# Antibody Fv variants against a Streptomycetaceae transposase

The starting design was an antibody Fv modelled against a Streptomycetaceae transposase, possibly a single domain of it. All structures were predicted, and all binding outcomes were computed from them rather than measured.

Target: MRCVIARFPFDLTKSGVLESMKGVKPEPVTGEFVIIGRRHYPVKQVGQVITRQDRRDFSAGEVLRAMSRLGFTCRALPEVAPARVESPLQRASAMLGTPLSV

Starting design: VH: QVQLQQSGPRLVRPSQTLSLTCAISGDSITSSFYGWSWIRQSPSRGLEWLGRTYARSEGLNDYAVSVKSRITVNPDTSRNQFTLQLNSVTPEDTALYYCARFIREYRNRYFDYWGQGTLVTVSS VL: QSALTQPASVSGSPGQSITISCTGTSSEVEDLDYVSWYQQHPDKAPKVLLYDVSKRASGVSSRFSGSKSGNTASLTISGLQAEDQADYHCSSRGSNSTIVFGGGTKLTVL

Predicted complex (target, then binder):
Amino acid sequence: MRCVIARFPFDLTKSGVLESMKGVKPEPVTGEFVIIGRRHYPVKQVGQVITRQDRRDFSAGEVLRAMSRLGFTCRALPEVAPARVESPLQRASAMLGTPLSV
Amino acid sequence: QVQLQQSGPRLVRPSQTLSLTCAISGDSITSSFYGWSWIRQSPSRGLEWLGRTYARSEGLNDYAVSVKSRITVNPDTSRNQFTLQLNSVTPEDTALYYCARFIREYRNRYFDYWGQGTLVTVSS
Amino acid sequence: QSALTQPASVSGSPGQSITISCTGTSSEVEDLDYVSWYQQHPDKAPKVLLYDVSKRASGVSSRFSGSKSGNTASLTISGLQAEDQADYHCSSRGSNSTIVFGGGTKLTVL
Repeated sequence: MRCVIARFPFDLTKSGVLESMKGVKPEPVTGEFVIIGRRHYPVKQVGQVITRQDRRDFSAGEVLRAMSRLGFTCRALPEVAPARVESPLQRASAMLGTPLSV
Repeated sequence: QVQLQQSGPRLVRPSQTLSLTCAISGDSITSSFYGWSWIRQSPSRGLEWLGRTYARSEGLNDYAVSVKSRITVNPDTSRNQFTLQLNSVTPEDTALYYCARFIREYRNRYFDYWGQGTLVTVSS
Repeated sequence: QSALTQPASVSGSPGQSITISCTGTSSEVEDLDYVSWYQQHPDKAPKVLLYDVSKRASGVSSRFSGSKSGNTASLTISGLQAEDQADYHCSSRGSNSTIVFGGGTKLTVL
């Protein structure tokens, strides 16, 4: 499969990606990841290993699209929002039935 | 050891095409993640990057905006060389022309090998 | 004008330290994240000194160091020697996959 990542052209294959990732220890997953073998790799780590380009030079989307087209499962962890702390203004508005704008 | 050897005419008339060749020894033009580049130098502009080819991936050349309409950089993998063609030259294209290899691998981003330079004069 | 601005000349005495600046003054400059520096002696091709802002190329003396702050990269040469007399060029990534150079700095060792 021909694709462009980090403004550099690649011809990627599923078997080539599997070989490149052989022996690579997964970094901690905090967002998007690719399932390779039975391991969850951050998308940016996969991109850097398979392209030999710096992770600052490509987007997660470039790698996700390429991995999905090759038949890899790509997922994301749900974003964990901090516990919401209501302000006194927000509470007063709810009590009066006036919705707050964000 | 990698060496870049330049050749081509040193005098070109205005409106003609400037053509230079860079022959590579000690490495293959298709090896690794290299941008095979042309750079020129003049007293008024200093060093000016003109463009590059990746050789491994046809159709993905990059060119400086100032010359984009007139420039072509072509790899010749069978001869292990690459060429510069600059159309419709004017006296402002008079410069010392270099070919150079650009490394683009992780954070290694620099020109590591340069040709010897070719002084090209554009005049009537 | 060059996309990256360098002083036209700098001078120093043997044993002193000097600094050459490289400032992104044009929208043609993408960033200074991969600044590289080249030394060029008369009638010779440029030779890389530093890349990735501060990493020395193979065989380059530790007297050469690099840094970046804001929109300016700097080359510092400590313990100046006569052979350091040369032109110095900075380069960085330009917009749309281009590469840009500074105008060059002539270093004179007096």

Residues are numbered sequentially along each chain. The Fv spanned two target patches. At the first, heavy-chain Phe33, Tyr54, Ser57 and Leu60 covered a hydrophobic strand formed by Phe8, Pro9 and Phe10. At the second, CDR-H3 and light-chain Asp33, Tyr34 and Arg93 met a charged stretch from Arg52 to Asp57. Heavy-chain Arg104 linked the two regions, hydrogen bonding to target Gln53 and the backbone of Ala6 and Arg7.

## Round 1: heavy-chain Tyr54Phe + Arg104Gln

These swaps left the binder about as potent as the parent (the best design so far) in the prediction. In CDR-H2, Phe54 still lay against target Phe8 and also reached Arg7. In CDR-H3, Gln104 lost the arginine's bonds to the target backbone but touched Phe8 and added a hydrogen bond to Gln53. Heavy-chain Arg56 and Ser57 also gained contacts, so gains and losses may have cancelled. Neither swap was kept.

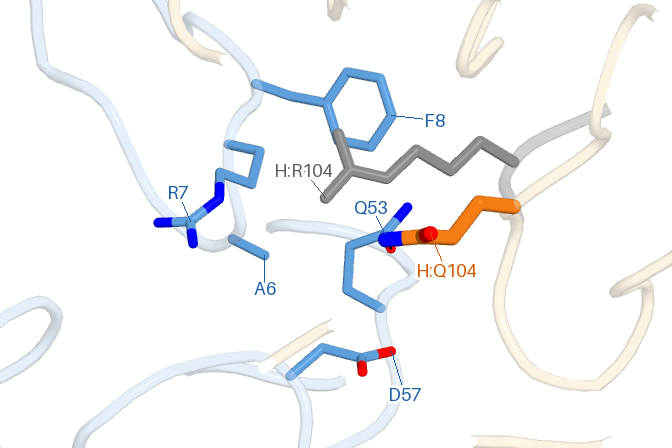
Heavy-chain Arg104Gln is shown with the old side chain gray, the new one orange, and target Ala6, Arg7, Phe8, Gln53 and Asp57 blue. These views use one predicted model apiece and draw its polar contacts as dashes; the text counts only contacts that most of the models share.

## Round 2: heavy-chain Ser57Gly

For Ser57Gly, predicted binding was steady, and the parent stayed. Removing this CDR-H2 side chain ended its contact with target Pro9, while neighbouring heavy-chain Arg56 settled against Phe8. The serine's contact appeared to be minor or easily replaced.

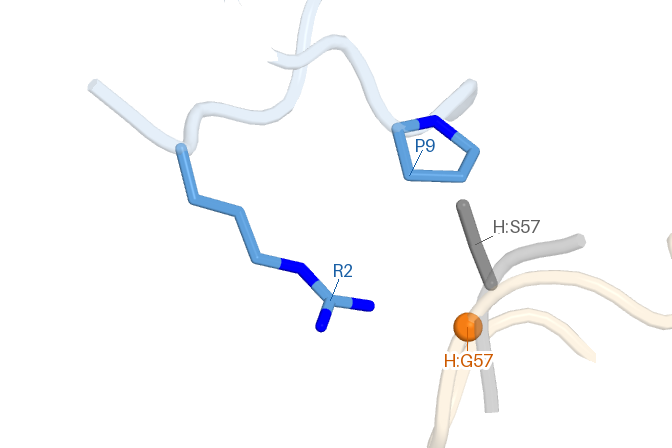
Heavy-chain Ser57Gly is shown near target Arg2 and Pro9, with the old binder laid onto the new pose.

## Round 3: heavy-chain Arg104Trp + light-chain Tyr34Arg

With these swaps on the binder, computed binding went down, and both were dropped. The variant could not be placed reliably, so its contacts were unknown. In the parent, Arg104 had bonded to the target backbone, and Tyr34 in CDR-L1 had rested against target Asp54 and Asp57. A rigid indole may be unable to copy arginine's hydrogen bonding, but the two effects were not separated.

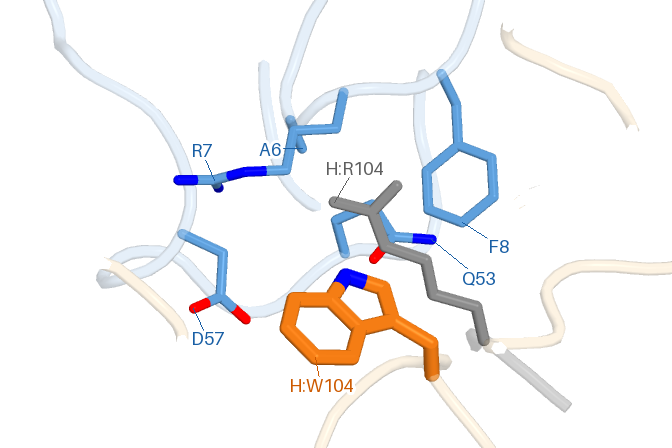
Heavy-chain Arg104Trp is shown with target Ala6, Arg7, Phe8, Gln53 and Asp57.

## Round 4: light-chain Asp33Pro + Tyr34Ile

This CDR-L1 pair underperformed the parent in predicted binding and was discarded. Asp33 had formed a salt bridge with target Arg56, and Tyr34 a hydrogen bond with Asp57. Neither new side chain can make such bonds, and proline may also have reshaped the loop, although no dependable pose was available to confirm this.

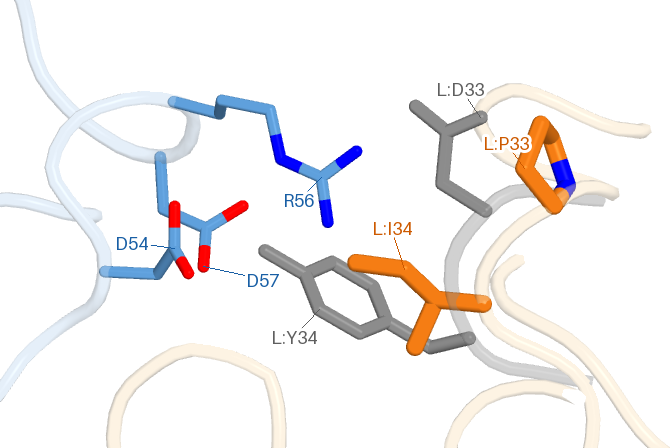
Light-chain Asp33Pro + Tyr34Ile is shown laid onto the earlier design's pose, beside target Asp54, Arg56 and Asp57.

## Round 5: heavy-chain Phe33Arg + light-chain Arg93His

These swaps were expected to weaken the complex and were not kept. Phe33 in CDR-H1 had sat among target Phe8, Phe10 and Arg52, while Arg93 in CDR-L3 had paired with Asp57. The new pose was uncertain. Plausibly, arginine suited an aromatic site beside another positive charge poorly, and the shorter, mostly neutral histidine could not sustain the salt bridge.

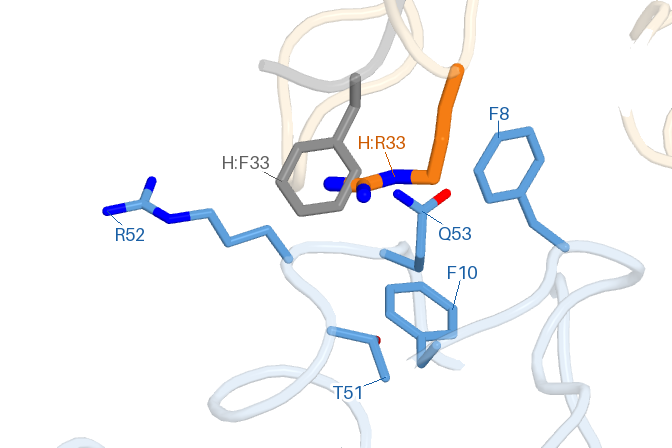
Heavy-chain Phe33Arg is shown among target Phe8, Phe10, Thr51, Arg52 and Gln53.

## Round 6: heavy-chain Tyr106His + light-chain Asp52Glu

The prediction suggested that this pair would render the binder less potent, so the parent stayed. Tyr106 in CDR-H3 had leaned on target Gln48 and Arg52 and shared a backbone hydrogen bond with the latter. Asp52 in CDR-L2 had made no lasting contact. The smaller histidine ring was therefore the likelier cause, but neither swap was tested alone and the variant's placement was unresolved.

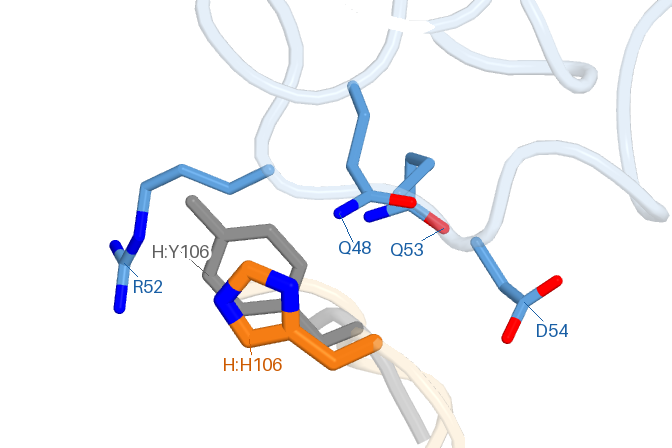
Heavy-chain Tyr106His is shown with target Gln48, Arg52, Gln53 and Asp54.

## Round 7: heavy-chain Arg104Glu + Tyr106Gly

For this CDR-H3 pair, predicted binding was far lower, and it was rejected. No trustworthy pose emerged. Glutamate cannot donate the hydrogen bonds that arginine had offered the backbone of target Ala6 and Arg7. Glycine removed the ring that had met Gln48 and Arg52 and may have loosened the loop, so its hold on both patches probably suffered.

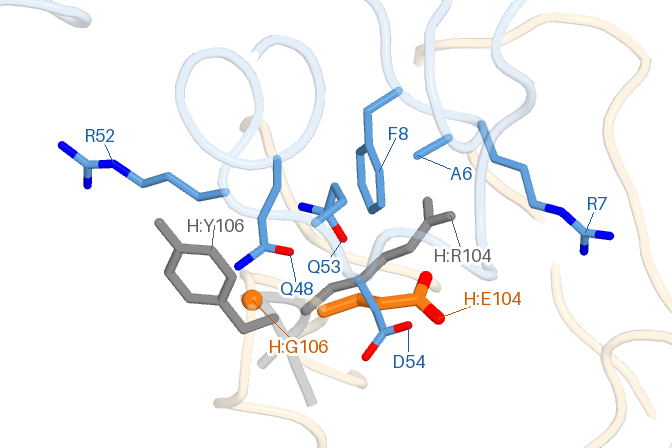
Heavy-chain Arg104Glu + Tyr106Gly is shown with target residues including Ala6, Arg7, Gln48 and Arg52.

## Round 8: heavy-chain Tyr34Gln

With Tyr34Gln on the binder, computed binding was flat, and the parent was retained. Neither residue at this CDR-H1 position engaged the target consistently, which fitted the lack of an effect.

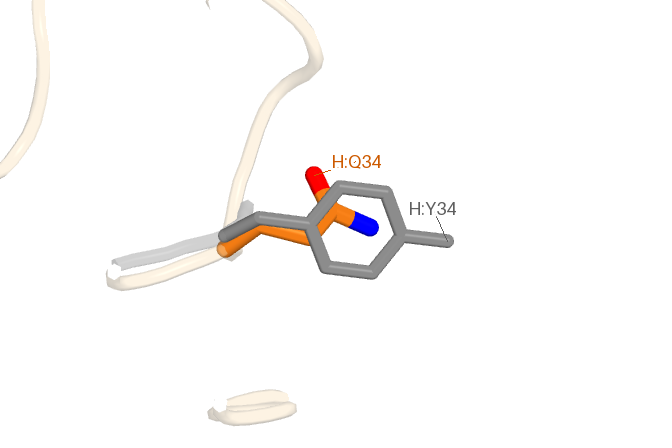
Heavy-chain Tyr34Gln is shown with no target residue close enough to be drawn.

## Round 9: heavy-chain Ser32Met + Tyr34Gln

This CDR-H1 pair outperformed the parent in predicted binding, and both swaps were carried forward. Ser32 had made no stable contact, whereas the longer, hydrophobic Met32 reached target Phe10. Heavy-chain Arg104 also gained contact with Phe10 and a hydrogen bond to the Pro9 backbone. Because Gln34 stayed off the target and had been neutral alone, methionine probably supplied the gain.

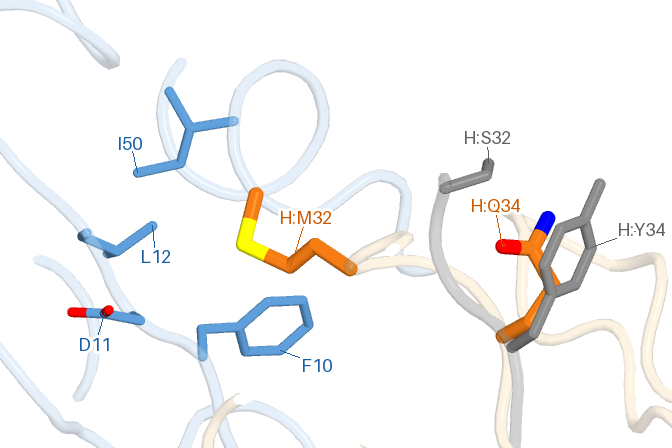
Heavy-chain Ser32Met + Tyr34Gln is shown near target Phe10, Asp11, Leu12 and Ile50, with the old binder laid onto the new pose.

## Round 10: heavy-chain Arg109Lys + light-chain Glu30Tyr

These swaps were expected to leave the complex about as stable as before and were not adopted. In CDR-H3, Lys109 preserved the contacts that arginine now made with target Phe8 and Gln53 but lost the salt bridge to Asp57. In CDR-L1, Tyr30 lay against target Arg7, where glutamate had formed a salt bridge. Both ion pairs seemed dispensable in this combination, perhaps because the tyrosine compensated.

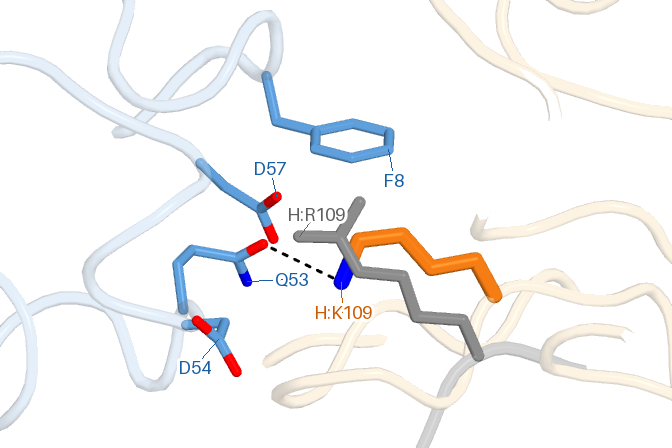
Heavy-chain Arg109Lys is shown with target Phe8, Gln53, Asp54 and Asp57.

## Round 11: heavy-chain Arg56Gln

Arg56Gln was predicted to render the binder more potent, and this variant became the parent. The CDR-H2 arginine had only grazed target Arg2 and Asp11, whereas glutamine settled onto Phe8 and Pro9. The pose shifted, bringing heavy-chain Met32 against Phe8 and Pro9 and heavy-chain Phe33 against Phe8. In exchange, Phe33 left target Thr51, and heavy-chain Tyr54 and Ser57 left Pro9. A shorter, uncharged side chain probably fitted the hydrophobic strand better.

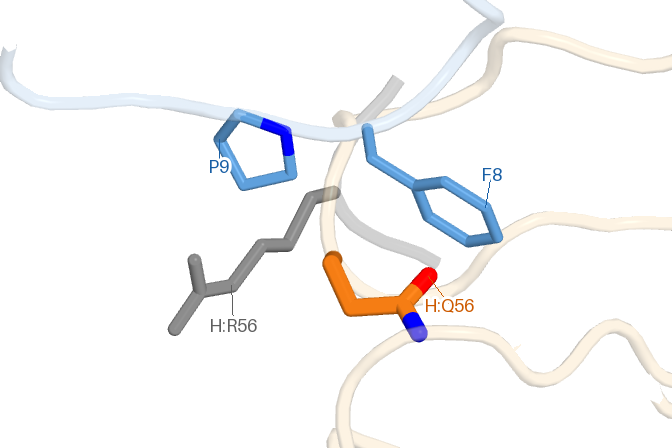
Heavy-chain Arg56Gln is shown beside target Phe8 and Pro9, with the old binder laid onto the new pose.

## Round 12: heavy-chain Tyr54Arg + Arg104Trp

For this pair, computed binding was much lower, and the parent stayed. Tyr54 had lain against target Arg7 and Phe8, while Arg104 had bonded to Ala6 and Gln53 and touched Phe8 and Asp57. The variant's position was too uncertain to assign contacts. Arg54 may have been repelled by target Arg7, and tryptophan may have fitted poorly between the patches, consistent with round 3.

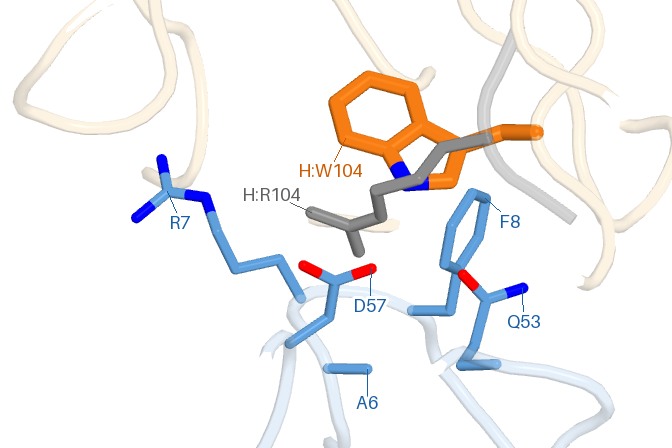
Heavy-chain Arg104Trp is shown among target Ala6, Arg7, Phe8, Gln53 and Asp57.

## Round 13: heavy-chain Tyr54Phe + Arg104Asn

With these swaps on the binder, predicted binding fell sharply, and neither was kept. Phe54 preserved the tyrosine's contacts with target Arg7 and Phe8. Asn104 held Phe8 and Gln53 but no longer reached Asp57 or the Ala6 backbone, suggesting that it was too short. However, glutamine had made the same contacts without penalty in round 1, also alongside Phe54. The contacts thus explained the loss only partly, and the different parent may have mattered.

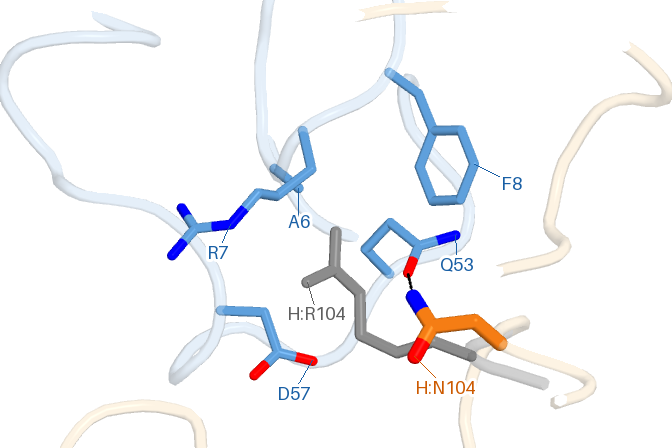
Heavy-chain Arg104Asn is shown with target Ala6, Arg7, Phe8, Gln53 and Asp57.

## Round 14: heavy-chain Phe33Ile + Arg109Tyr

This pair underperformed the parent by a wide margin in predicted binding and was discarded. Phe33 had nestled among target Phe8, Phe10 and Arg52, but Ile33 only brushed Phe8, Thr51 and Gln53. Tyr109 reduced the Asp57 salt bridge to a faint contact. Heavy-chain Met32 and Gln56 also came away from Phe8, and Tyr106 lost its packing against Arg52. New hydrogen bonds from heavy-chain Leu60 and light-chain Ser97 apparently could not offset these losses, which were not traceable to either swap alone.

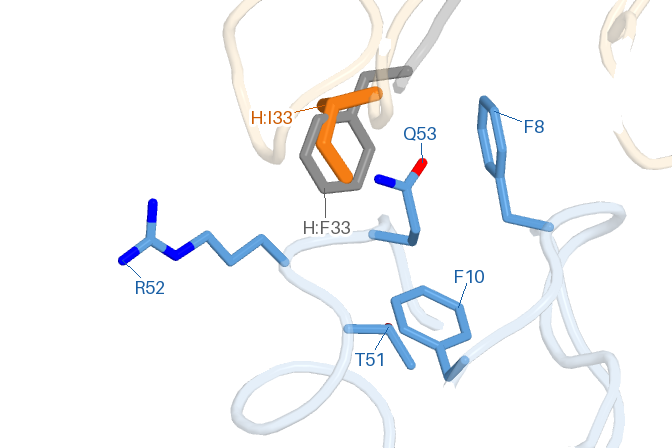
Heavy-chain Phe33Ile is shown among target Phe8, Phe10, Thr51, Arg52 and Gln53.

## Round 15: light-chain Tyr34Leu + Ile99Thr

These swaps were expected to strengthen the complex, and both were carried forward. Tyr34 had rested on target Asp54 and hydrogen bonded to it, whereas Leu34 scarcely reached it. Asp54 instead gained salt bridges with heavy-chain Arg107 and light-chain Arg93, so the smaller residue may have made room for charged partners. Position 99 in CDR-L3 had no persistent contact before or after, though an indirect contribution remained possible. Replacing Tyr34 had accompanied losses in rounds 3 and 4, but with different residues and partner swaps.

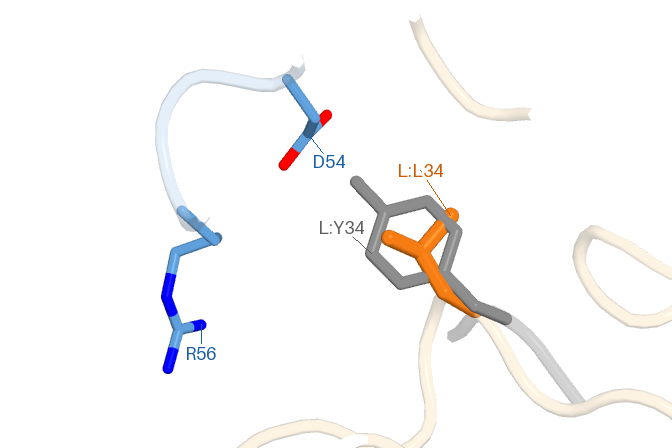
Light-chain Tyr34Leu is shown beside target Asp54 and Arg56.

## Round 16: heavy-chain Met32Val

Met32Val rendered the binder less potent in the prediction, so methionine stayed. It had stretched across target Phe8, Pro9 and Phe10, and the short, branched valine held none of them. Heavy-chain Gln56 also lost Phe8, and heavy-chain Arg107 came near the like charge of target Arg56. Together with the earlier serine, this suggested that position 32 needed reach as well as hydrophobicity.

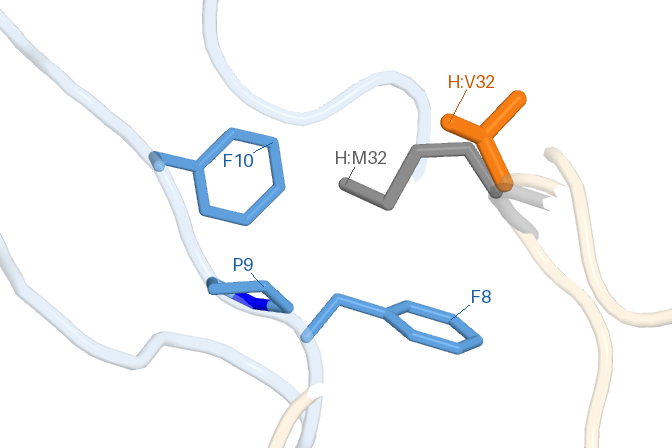
Heavy-chain Met32Val is shown with target Phe8, Pro9 and Phe10.

## Round 17: heavy-chain Ser57Val + light-chain Asp31Glu

For this pair, modelled binding held steady, and the parent was retained. Val57 exchanged the serine's hydrogen bond to the target Arg7 backbone for nonpolar contact with Val4 and Pro9. In CDR-L1, Glu31 made a backbone hydrogen bond to target Arg56 in place of the aspartate's packing and salt bridge. Heavy-chain Arg104 gained packing against Gln53, and the exchanges appeared to balance.

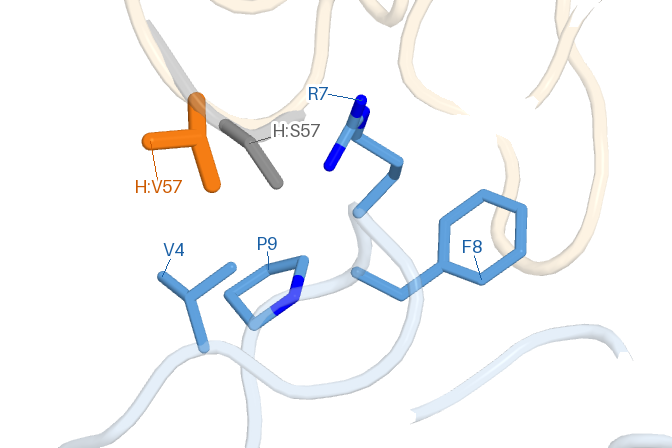
Heavy-chain Ser57Val is shown with target Val4, Arg7, Phe8 and Pro9.

## Round 18: heavy-chain Arg107Lys

With Arg107Lys on the binder, predicted binding was level with the parent, and arginine stayed. Lysine maintained this CDR-H3 position's salt bridge with target Asp54 and also lay against that residue. Either positive side chain appeared to serve.

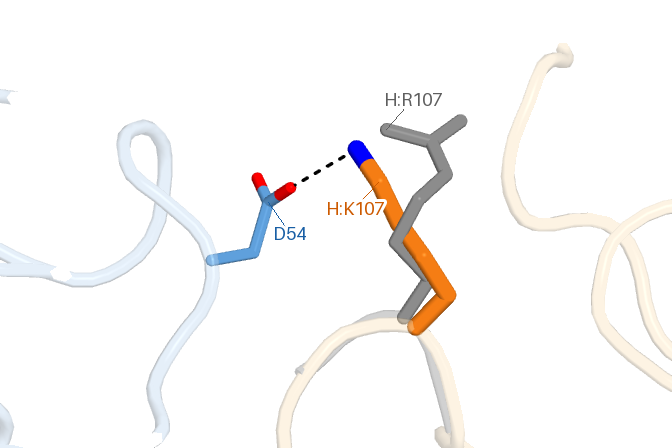
Heavy-chain Arg107Lys is shown beside target Asp54.

## Heavy-chain Ser32Met + Tyr34Gln + Arg56Gln with light-chain Tyr34Leu + Ile99Thr

The best design combined the swaps from rounds 9, 11 and 15. It ranked far above the start in predicted binding, and its interface was modelled with confidence.

Final design: VH: QVQLQQSGPRLVRPSQTLSLTCAISGDSITSMFQGWSWIRQSPSRGLEWLGRTYAQSEGLNDYAVSVKSRITVNPDTSRNQFTLQLNSVTPEDTALYYCARFIREYRNRYFDYWGQGTLVTVSS VL: QSALTQPASVSGSPGQSITISCTGTSSEVEDLDLVSWYQQHPDKAPKVLLYDVSKRASGVSSRFSGSKSGNTASLTISGLQAEDQADYHCSSRGSNSTTVFGGGTKLTVL

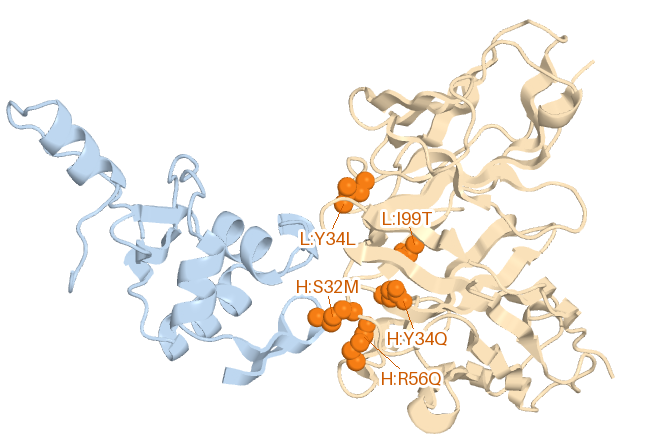
The whole final complex is shown with the target pale blue, the binder pale orange, and the side chains that differ from the start as orange spheres.

## What the predictions favored

Over the target's Phe8 to Phe10 strand, the predictions favored uncharged heavy-chain side chains able to cover the surface: a long hydrophobic methionine at 32, aromatic rings at 33 and 54, and glutamine rather than arginine at 56. Between the patches, they favored heavy-chain Arg104, which reached both the Ala6 backbone and Gln53. Glutamine was tolerated there in the starting design.

Along the charged stretch, the favored design supplied opposite charges. Heavy-chain Glu105, beside the ring of Tyr106, met target Arg52, and light-chain Asp31 met target Arg56. Heavy-chain Arg107 and Arg109 and light-chain Arg93 served Asp54 and Asp57, possibly helped by leucine at light-chain 34. Lysine was tolerated at heavy-chain 107 and 109, and heavy-chain 34 and 57 accepted the changes tried.

The predictions argued most directly against shortening heavy-chain Met32. On the evidence of paired swaps only, they also disfavored removing the heavy-chain rings at 33 and 54, shrinking Tyr106, and placing tryptophan, glutamate or asparagine at 104. The same qualified warning applied to removing the charge at heavy-chain 109 or at light-chain 33 or 93.